Designing a minibinder against mouse glutathione S-transferase omega-2

Our target was mouse glutathione S-transferase omega-2, an enzyme of the glutathione transferase family. The site was a helix and its neighbouring loops, where nonpolar side chains lay among charged and polar ones.

Target sequence: MSGDLSRCLGKGSCPPGPVPEGVIRIYSMRFCPYSHRARLVLKAKGIRHEVININLKSKPDWYYTKHPFGQIPVLENSQCQLVYESVIACEYLDDVYPGRKLFPYDPYERARQKMLLELFCKVPPLSKECLIALRCGRDCTDLKVALRQELCNMEEILEYQNTTFFGGDCISMIDYLVWPWFERLDVYGLADCVNHTPMLRLWIASMKQDPAVCALHTDKSVFLGFLNLYFQNNPCAFDFGLCNPIIR

The starting binder, a helical protein of 69 residues: SMRRYIERAVKVVRRFLAAHADEPDDPNVKWGRRLLESYENLKNGGDADADDLHAGLERFLEYLILRAA

Structure prediction before any mutation:
């Protein structure tokens, strides 16, 4: 079985074989928001691909040949070319594969989406700090104030544009690039951070109707199970919800 | 502000109804359709109350945010 349900490869595992012709490989982990960006693009464009999940707490030595710091996501094609950095990977997929363009063709509109991504840049680290504080029983009042301010900045963009999506009237690259963090607000215990951002709430409702978002949705109980094990430093966290591996 | 919210929320409801066109008897589809009927009534100068429509759209939005995909 391939795809999102494969068990993570960890220390001691054999390196995978070459990528088959006509397929692109993603090195991923089911719960990683950065990898989720690329997974959304792969799904939205109907790109034929295979998934290798990496145990981020017990990374295989061979994985450092794919990324110098062992990070995910990484794309690998049949020509042994590697593409990493999640936004770069998403743009590469959009450029190389046919189907509906996710970044607009117009250079100005494409630049605008990249400018919006810059506005978003503090949300991922703030949401991570909030999650850690909440899970460790620490006060996160100031962190949540900072996060709410960044979300208010995003709200103002939707107010100004008066569009269903950040990309306009149709879902586009910017919406997929920011979605993984909005999707995780509830499971992180941060759902109240959008209580006073009604345009973001409308946007969330619209994103949840998108076929690629629906196809990659992870049940809240599975995600919470992952988080519980992750914060216990359990290396089995990354395989939570999968069947036990068969030892050969 | 309320009018812009209503107009944006109506677009979200229309998208939901289009995605569930195969399910015309679903209670939530019927609910969304009634909200759109209220919007058209308000837009055409009818008796619909904008505050009631706004509150109804907010409750439907909550359903959309909380529902399983």
């Amino acid at each position: 079985m391939s795809g999102d349900l494969s068990r993570c490869l960890g220390k001691g595992s054999c390196p995978p074989g070459p990528v088959p012709e006509g397929v692109i490989r993603i090195y991923s982990m089911r719960f990683c928001p950065y990898s989720h960006r690329a997974r959304l693009v792969l799904k939205a464009k109907g790109i034929r691909h295979e998934v290798i999940n990496i145990n981020l707490k017990s990374k295989p030595d061979w994985y450092y040949t794919k990324h110098p710091f062992g990070q995910i996501p990484v794309l690998e094609n049949s020509q042994c070319q590697l593409v990493y950095e999640s936004v770069i990977a998403c743009e590469y997929l959009d450029d190389v594969y046919p189907g509906r363009k996710l970044f607009p063709y117009d250079p100005y509109e494409r630049a605008r989406q990249k400018m919006l991504l810059e506005l978003f840049c503090k949300v991922p680290p703030l949401s991570k700090e909030c999650l850690i504080a909440l899970r460790c029983g620490r006060d996160c009042t100031d962190l949540k104030v900072a996060l709410r301010q960044e979300l208010c900045n995003m709200e103002e963009i939707l107010e100004y544009q008066n569009t269903t999506f950040f990309g306009g009237d149709c879902i586009s690259m910017i919406d997929y690039l920011v979605w993984p963090w909005f999707e995780r607000l509830d499971v992180y215990g941060l759902a109240d951070c959008v209580n006073h951002t009604p345009m973001l709430r409308l946007w969330i409702a619209s994103m949840k109707q998108d076929p690629a978002v629906c196809a990659l949705h992870t049940d809240k109980s599975v995600f919470l199970g992952f988080l519980n094990l992750y914060f216990q430093n359990n290396p089995c966290a990354f395989d939570f919800g999968l069947c036990n591996p068969i030892i050969r | 502000s309320m009018r812009r919210y209503i107009e944006r929320a109506v677009k979200v409801v229309r998208r939901f109804l289009a995605a569930h066109a195969d399910e015309p008897d679903d209670p939530n589809v019927k609910w969304g359709r009634r909200l759109l009927e209220s919007y058209e009534n308000l837009k055409n100068g009818g008796d619909a109350d904008a505050d009631d429509l706004h509150a109804g759209l907010e409750r439907f939005l909550e359903y959309l945010i909380l529902r399983a995909a």

Every structure and binding outcome here came from computational prediction, and none was measured.

At the start, the binder's first helix laid Tyr5 and Val12 against target Leu202, while Arg4 and Arg8 hydrogen-bonded to the target's backbone. Its third helix set Leu61, Leu64 and Ile65 along target residues Arg201 to Ala205. As we go, residues numbered above 150 are the target's and the rest are the binder's. Each step changed the best design so far, the incumbent.

1. The predicted effect of K11Y + I65E on binding was strongly negative. Lys11 had made no lasting contact, whereas Ile65 had rested against target Arg201, Ile204 and Ala205. The variant could not be placed reliably on the target. A charge on that largely nonpolar patch was a plausible cause, and the start remained the incumbent.

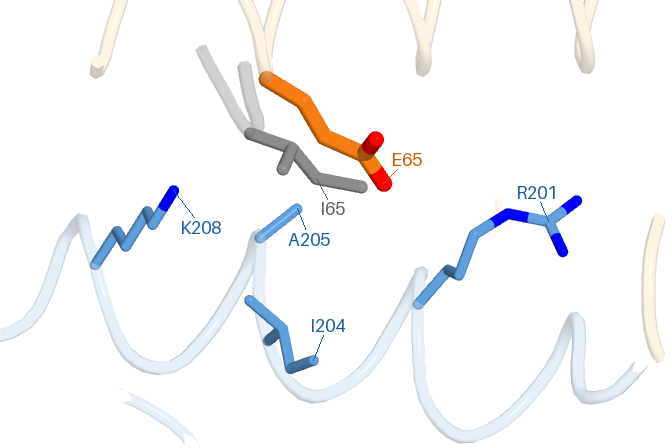
I65E, with the old side chain in gray, the new one in orange, and target Arg201, Ile204, Ala205 and Lys208 in blue. The close-ups each come from a single predicted structure, whose polar contacts are dashed; only those that persist from model to model count as bonds in the text.

2. On this prediction, I65Q + R67K would make binding slightly weaker. The binder shifted, and Gln65 hydrogen-bonded to target Arg201 and touched Leu202, giving up Ile204 and Ala205. Lys67 lost the arginine's glancing contact with Lys208. The new contacts may have partly repaid the loss, but neither change was kept.

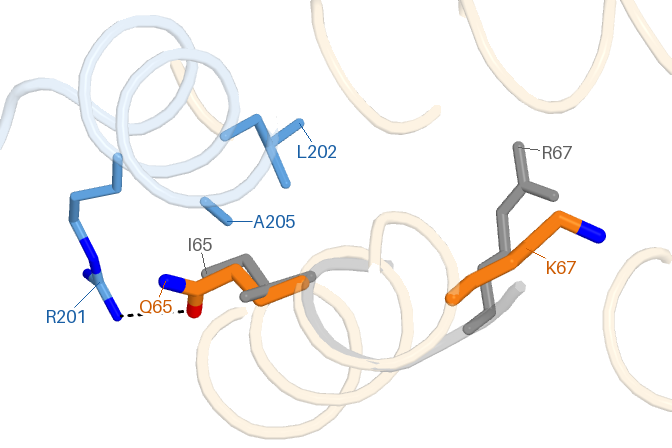
I65Q + R67K, with the old binder laid onto the new pose, beside target Arg201, Leu202 and Ala205.

3. The L61I + A69N variant was predicted to be a far stronger binder, and became the incumbent. Leu61 had touched target Arg201 and Leu202; Ile61 lay against Leu202 and Ala205. Asn69 kept the alanine's contact with Cys214 and added His217, and the backbone of Arg67 bonded to Lys208. Isoleucine's branching may have fitted the target helix better, though the larger terminal residue could also have contributed.

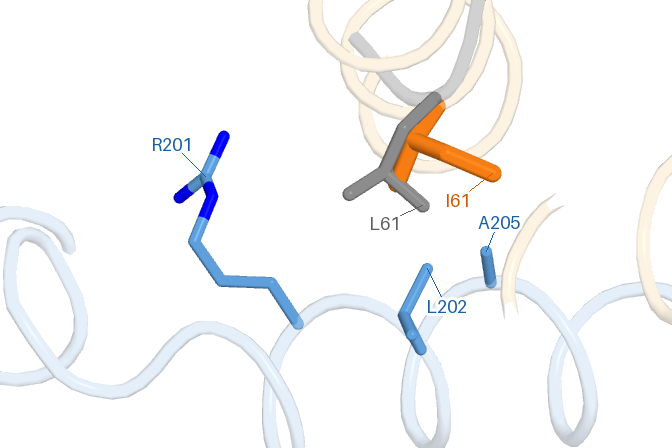
L61I beside target Arg201, Leu202 and Ala205.

4. The computed effect of I65E + L66Q was strongly negative, so the incumbent stood. In an altered pose, Glu65 formed a salt bridge with target Arg201 but lost Ile204, Ala205 and the backbone bond to Lys208. Gln66 lost the leucine's faint touch on Lys208. Pairing charges apparently could not replace the isoleucine's nonpolar fit.

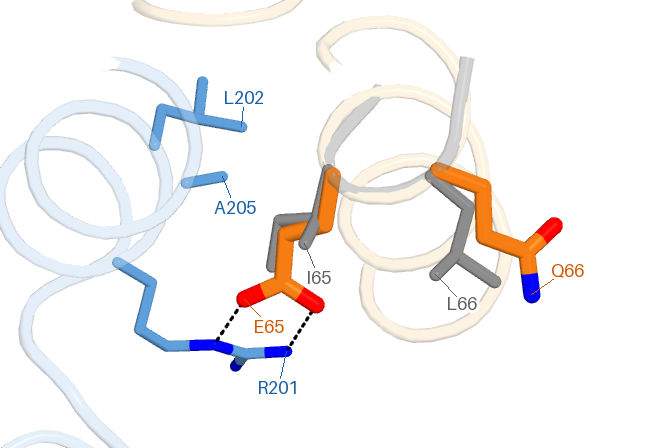
I65E + L66Q, with the old binder laid onto the new pose, beside target Arg201, Leu202 and Ala205.

5. As modelled, E58M + N69Q would leave binding about the same. Position 58 had no stable partner before or after. Gln69 left target Cys214 and hydrogen-bonded to His217 and the backbone of Lys208. Elsewhere, Val12 gained Ala205 as Ile61 lost it, and Arg67 released Lys208. Gains and losses seemed to cancel, and the incumbent stayed.

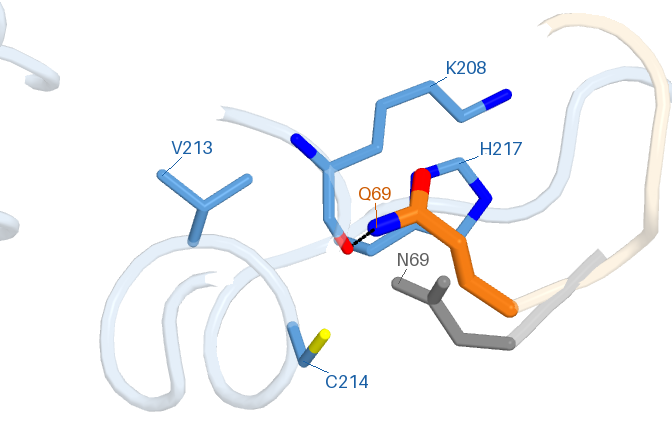
N69Q beside target Lys208, Val213, Cys214 and His217.

6. The F16W + E37A variant, set against the incumbent, was a slightly stronger predicted binder, and both changes were kept. Phe16 had by then held target Gln209 only through its backbone; Trp16 kept that bond and also leaned against the glutamine. Position 37, on the second helix, stayed out of contact, making the larger ring the likelier, though unproven, explanation.

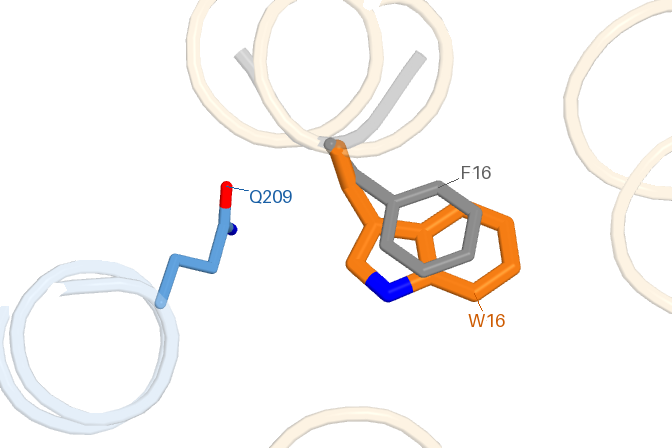
F16W beside target Gln209.

7. The modelled effect of Y5I + I65Y was strongly negative, and both were dropped. Tyr5 had covered target Pro198 and Leu202, and Ile65 the patch around Ile204. No dependable pose emerged, so there were no new contacts to read. Losing a ring at 5, crowding one in at 65, or both could have spoiled the fit.

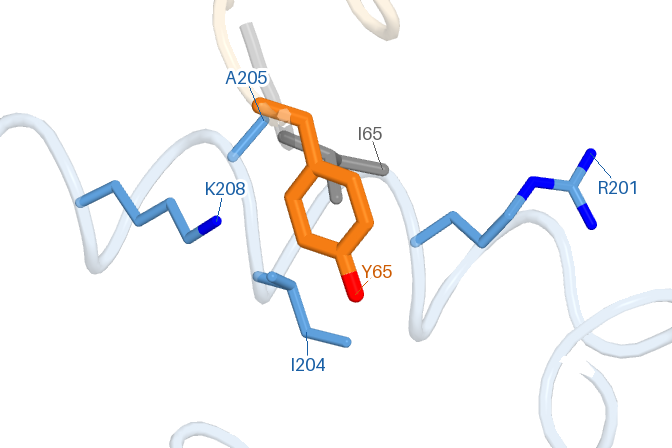
I65Y beside target Arg201, Ile204, Ala205 and Lys208.

8. On this prediction, N41R + L66Y would make binding stronger, and the variant became the incumbent. Leu66 had only grazed target Lys208, whereas Tyr66 reached Asp186 and Ala191. Position 41 made no lasting contact either way, and Arg67 lost its backbone bond to Lys208. A long ring with a polar tip plausibly suited this mixed surface, although it was not tested alone.

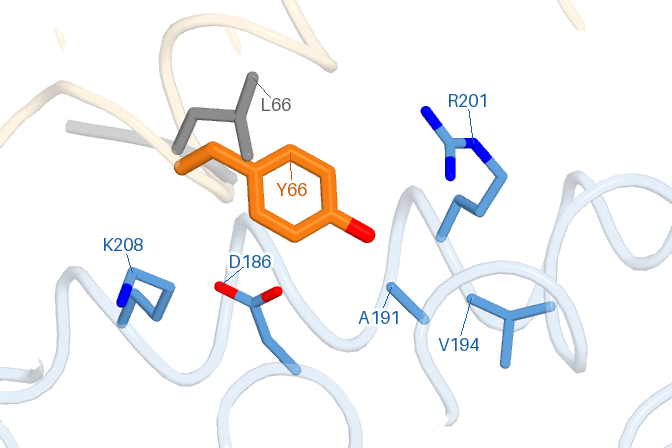
L66Y beside target Asp186, Ala191, Val194, Arg201 and Lys208.

9. The R15A + H54L variant was computed to be a roughly equivalent binder, and was not adopted. Arg15 had rested on target Gln209, which Ala15 scarcely reached, and position 54 remained unengaged. Val12 lost its hold on Ala205 and Gln209, while Arg8 and Asn69 gained hydrogen bonds. The long side chain at 15 thus appeared dispensable.

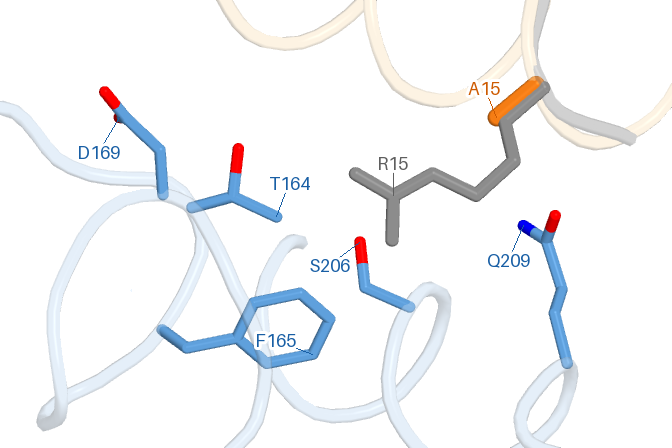
R15A beside target Thr164, Phe165, Asp169, Ser206 and Gln209.

10. The predicted effect of V12I + E62D was about neutral, leaving the incumbent in place. Ile12 kept target Leu202 and the backbone bond to Gln209 but lost Ala205. Asp62, though shorter than glutamate, preserved the salt bridge with Arg201. Each change conserved the chemistry of its position, which probably explained the tolerance.

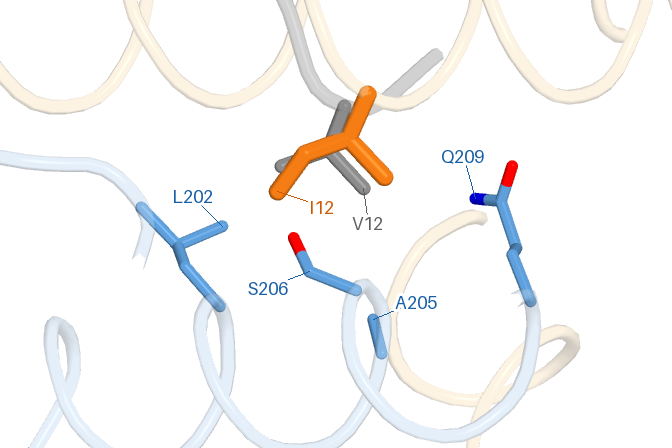
V12I beside target Leu202, Ala205, Ser206 and Gln209.

11. As modelled, R4K + W16T would make binding weaker, and neither was kept. Lys4 retained the arginine's contacts and added a salt bridge with target Glu159. Thr16 hydrogen-bonded to Gln209 without the tryptophan's packing, and Val12 lost Ala205 and Gln209. New polar contacts, including some from Arg15, seemingly did not make up for the missing ring.

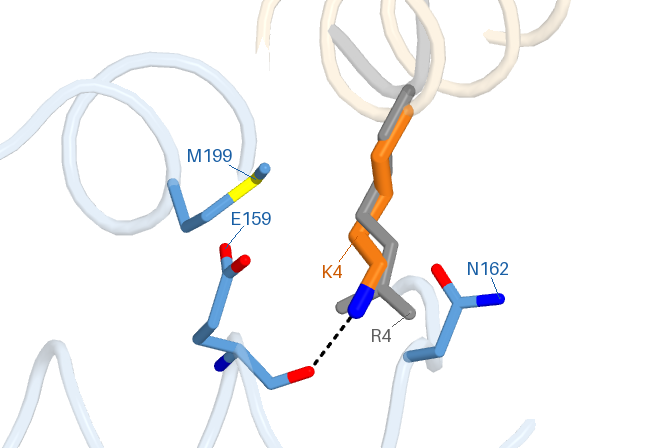
R4K beside target Glu159, Asn162 and Met199.

12. The R8Q + W16Y variant was a weaker predicted binder than the incumbent, and was set aside. Arg8 had hydrogen-bonded to target Asn162 and the backbone of Thr163; Gln8 bonded to Asn162 and Thr164. Tyr16 kept the backbone bond to Gln209 but no longer lay against it, and Val12 loosened as before. With the target loop still engaged, suspicion fell on the smaller ring.

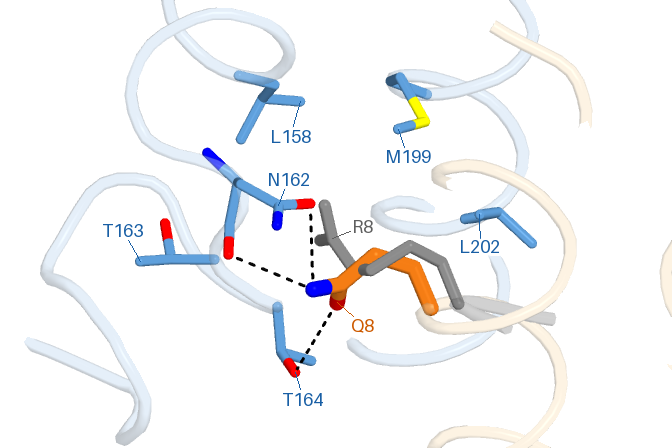
R8Q beside target Leu158, Asn162, Thr163, Thr164, Met199 and Leu202.

13. The computed effect of R8Q + Y66D was slightly negative, so the incumbent held. Gln8 again replaced the arginine's hydrogen bonds to the loop with its own. Asp66 gave up target Asp186 and Ala191 and merely brushed Lys208. Losing the tyrosine's packing may have been the cost, perhaps softened by new contacts at both ends of the binder.

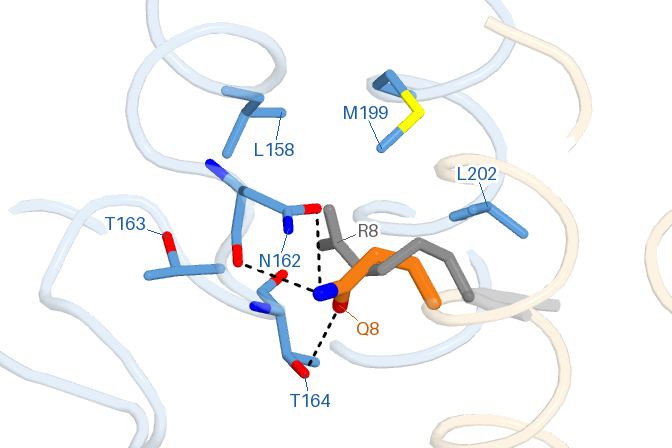
R8Q with target Leu158, Asn162, Thr163, Thr164, Met199 and Leu202.

14. On this prediction, Y5V + A68E would make binding far weaker, and both were discarded. Val5 still touched target Pro198 but lacked the tyrosine's reach to Leu202. Where Ala68 had been free, Glu68 hydrogen-bonded to His217 but sat near the like charge of Asp219. Lost packing and charge repulsion were both credible causes.

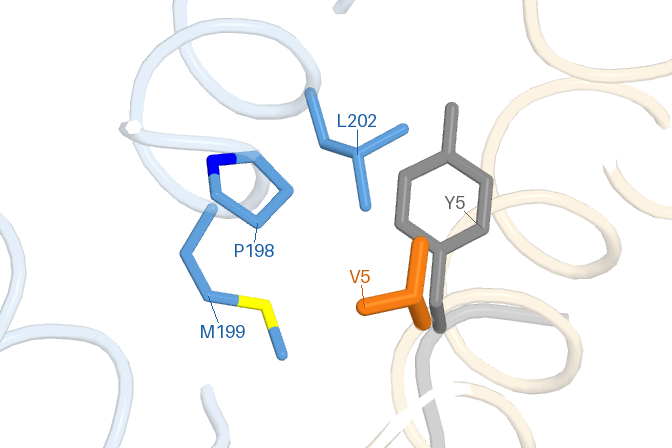
Y5V beside target Pro198, Met199 and Leu202.

15. The A9F + W16H variant was modelled as a far weaker binder, and the incumbent stayed. Ala9 had sat against target Leu202; in a changed pose, Phe9 met His196 and Pro198 instead. His16 lost the tryptophan's hold on Gln209. A bulky ring in an alanine's space may have displaced the helix, though losing tryptophan could also have mattered.

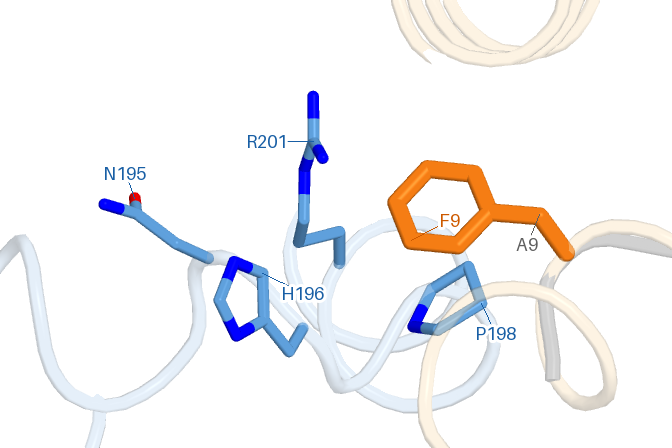
A9F, with the old binder laid onto the new pose, beside target Asn195, His196, Pro198 and Arg201.

16. The predicted effect of R4M + R8Q was about neutral, and the pair was not carried forward. Met4 lost the arginine's bond to the backbone of target Glu159 but still lay against Asn162 and Met199. Gln8 traded Thr163 for Thr164 and Met199 while holding Asn162, and Asn69 engaged His217. Neither positive charge appeared essential, which suggested that the partner changes had caused the declines in steps 12 and 13.

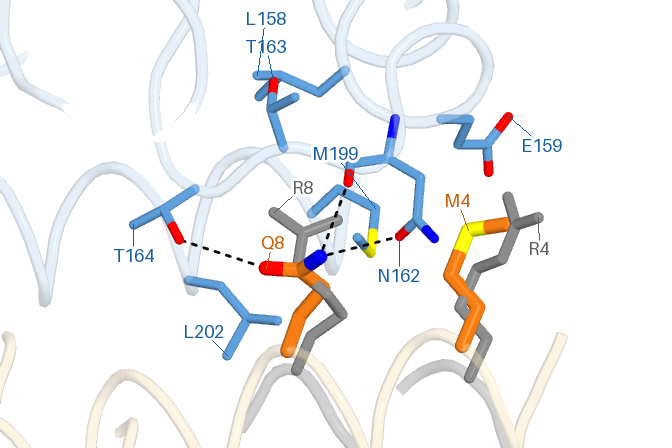
R4M + R8Q beside target Leu158, Glu159, Asn162, Thr163, Thr164, Met199 and Leu202.

The best design overall came from step 8. It carried F16W + E37A + N41R + L61I + L66Y + A69N and was predicted to bind far better than the start, with a confidently modelled interface.

Final sequence: SMRRYIERAVKVVRRWLAAHADEPDDPNVKWGRRLLASYERLKNGGDADADDLHAGLERFIEYLIYRAN

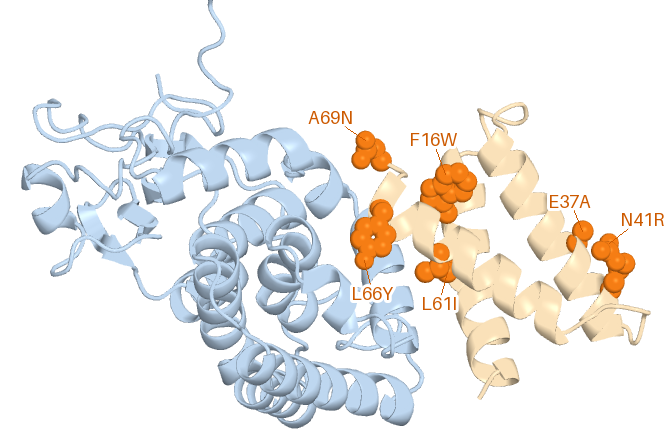
The whole final complex, with the target in pale blue, the binder in pale orange, and side chains that differ from the start as orange spheres.

So what did this target want? The predictions favored a nonpolar face over target Leu202 and Ala205, built from binder Tyr5, a small Ala9, valine or isoleucine at 12, Ile61, Leu64 and Ile65. Around it, they favored tryptophan at 16 against Gln209 and tyrosine at 66 against Asp186 and Ala191, with asparagine or glutamine at 69. Either acid at 62 paired with Arg201, and positions 4 and 8 accepted uncharged side chains that still packed or hydrogen-bonded near Asn162.

Because changes came in pairs, these preferences remained inferences. The predictions went against designs with glutamate, glutamine or tyrosine at 65, smaller side chains in place of Tyr5 or Trp16, bulk at 9, or an acid at 68 near target Asp219, and more mildly against one with an acid at 66.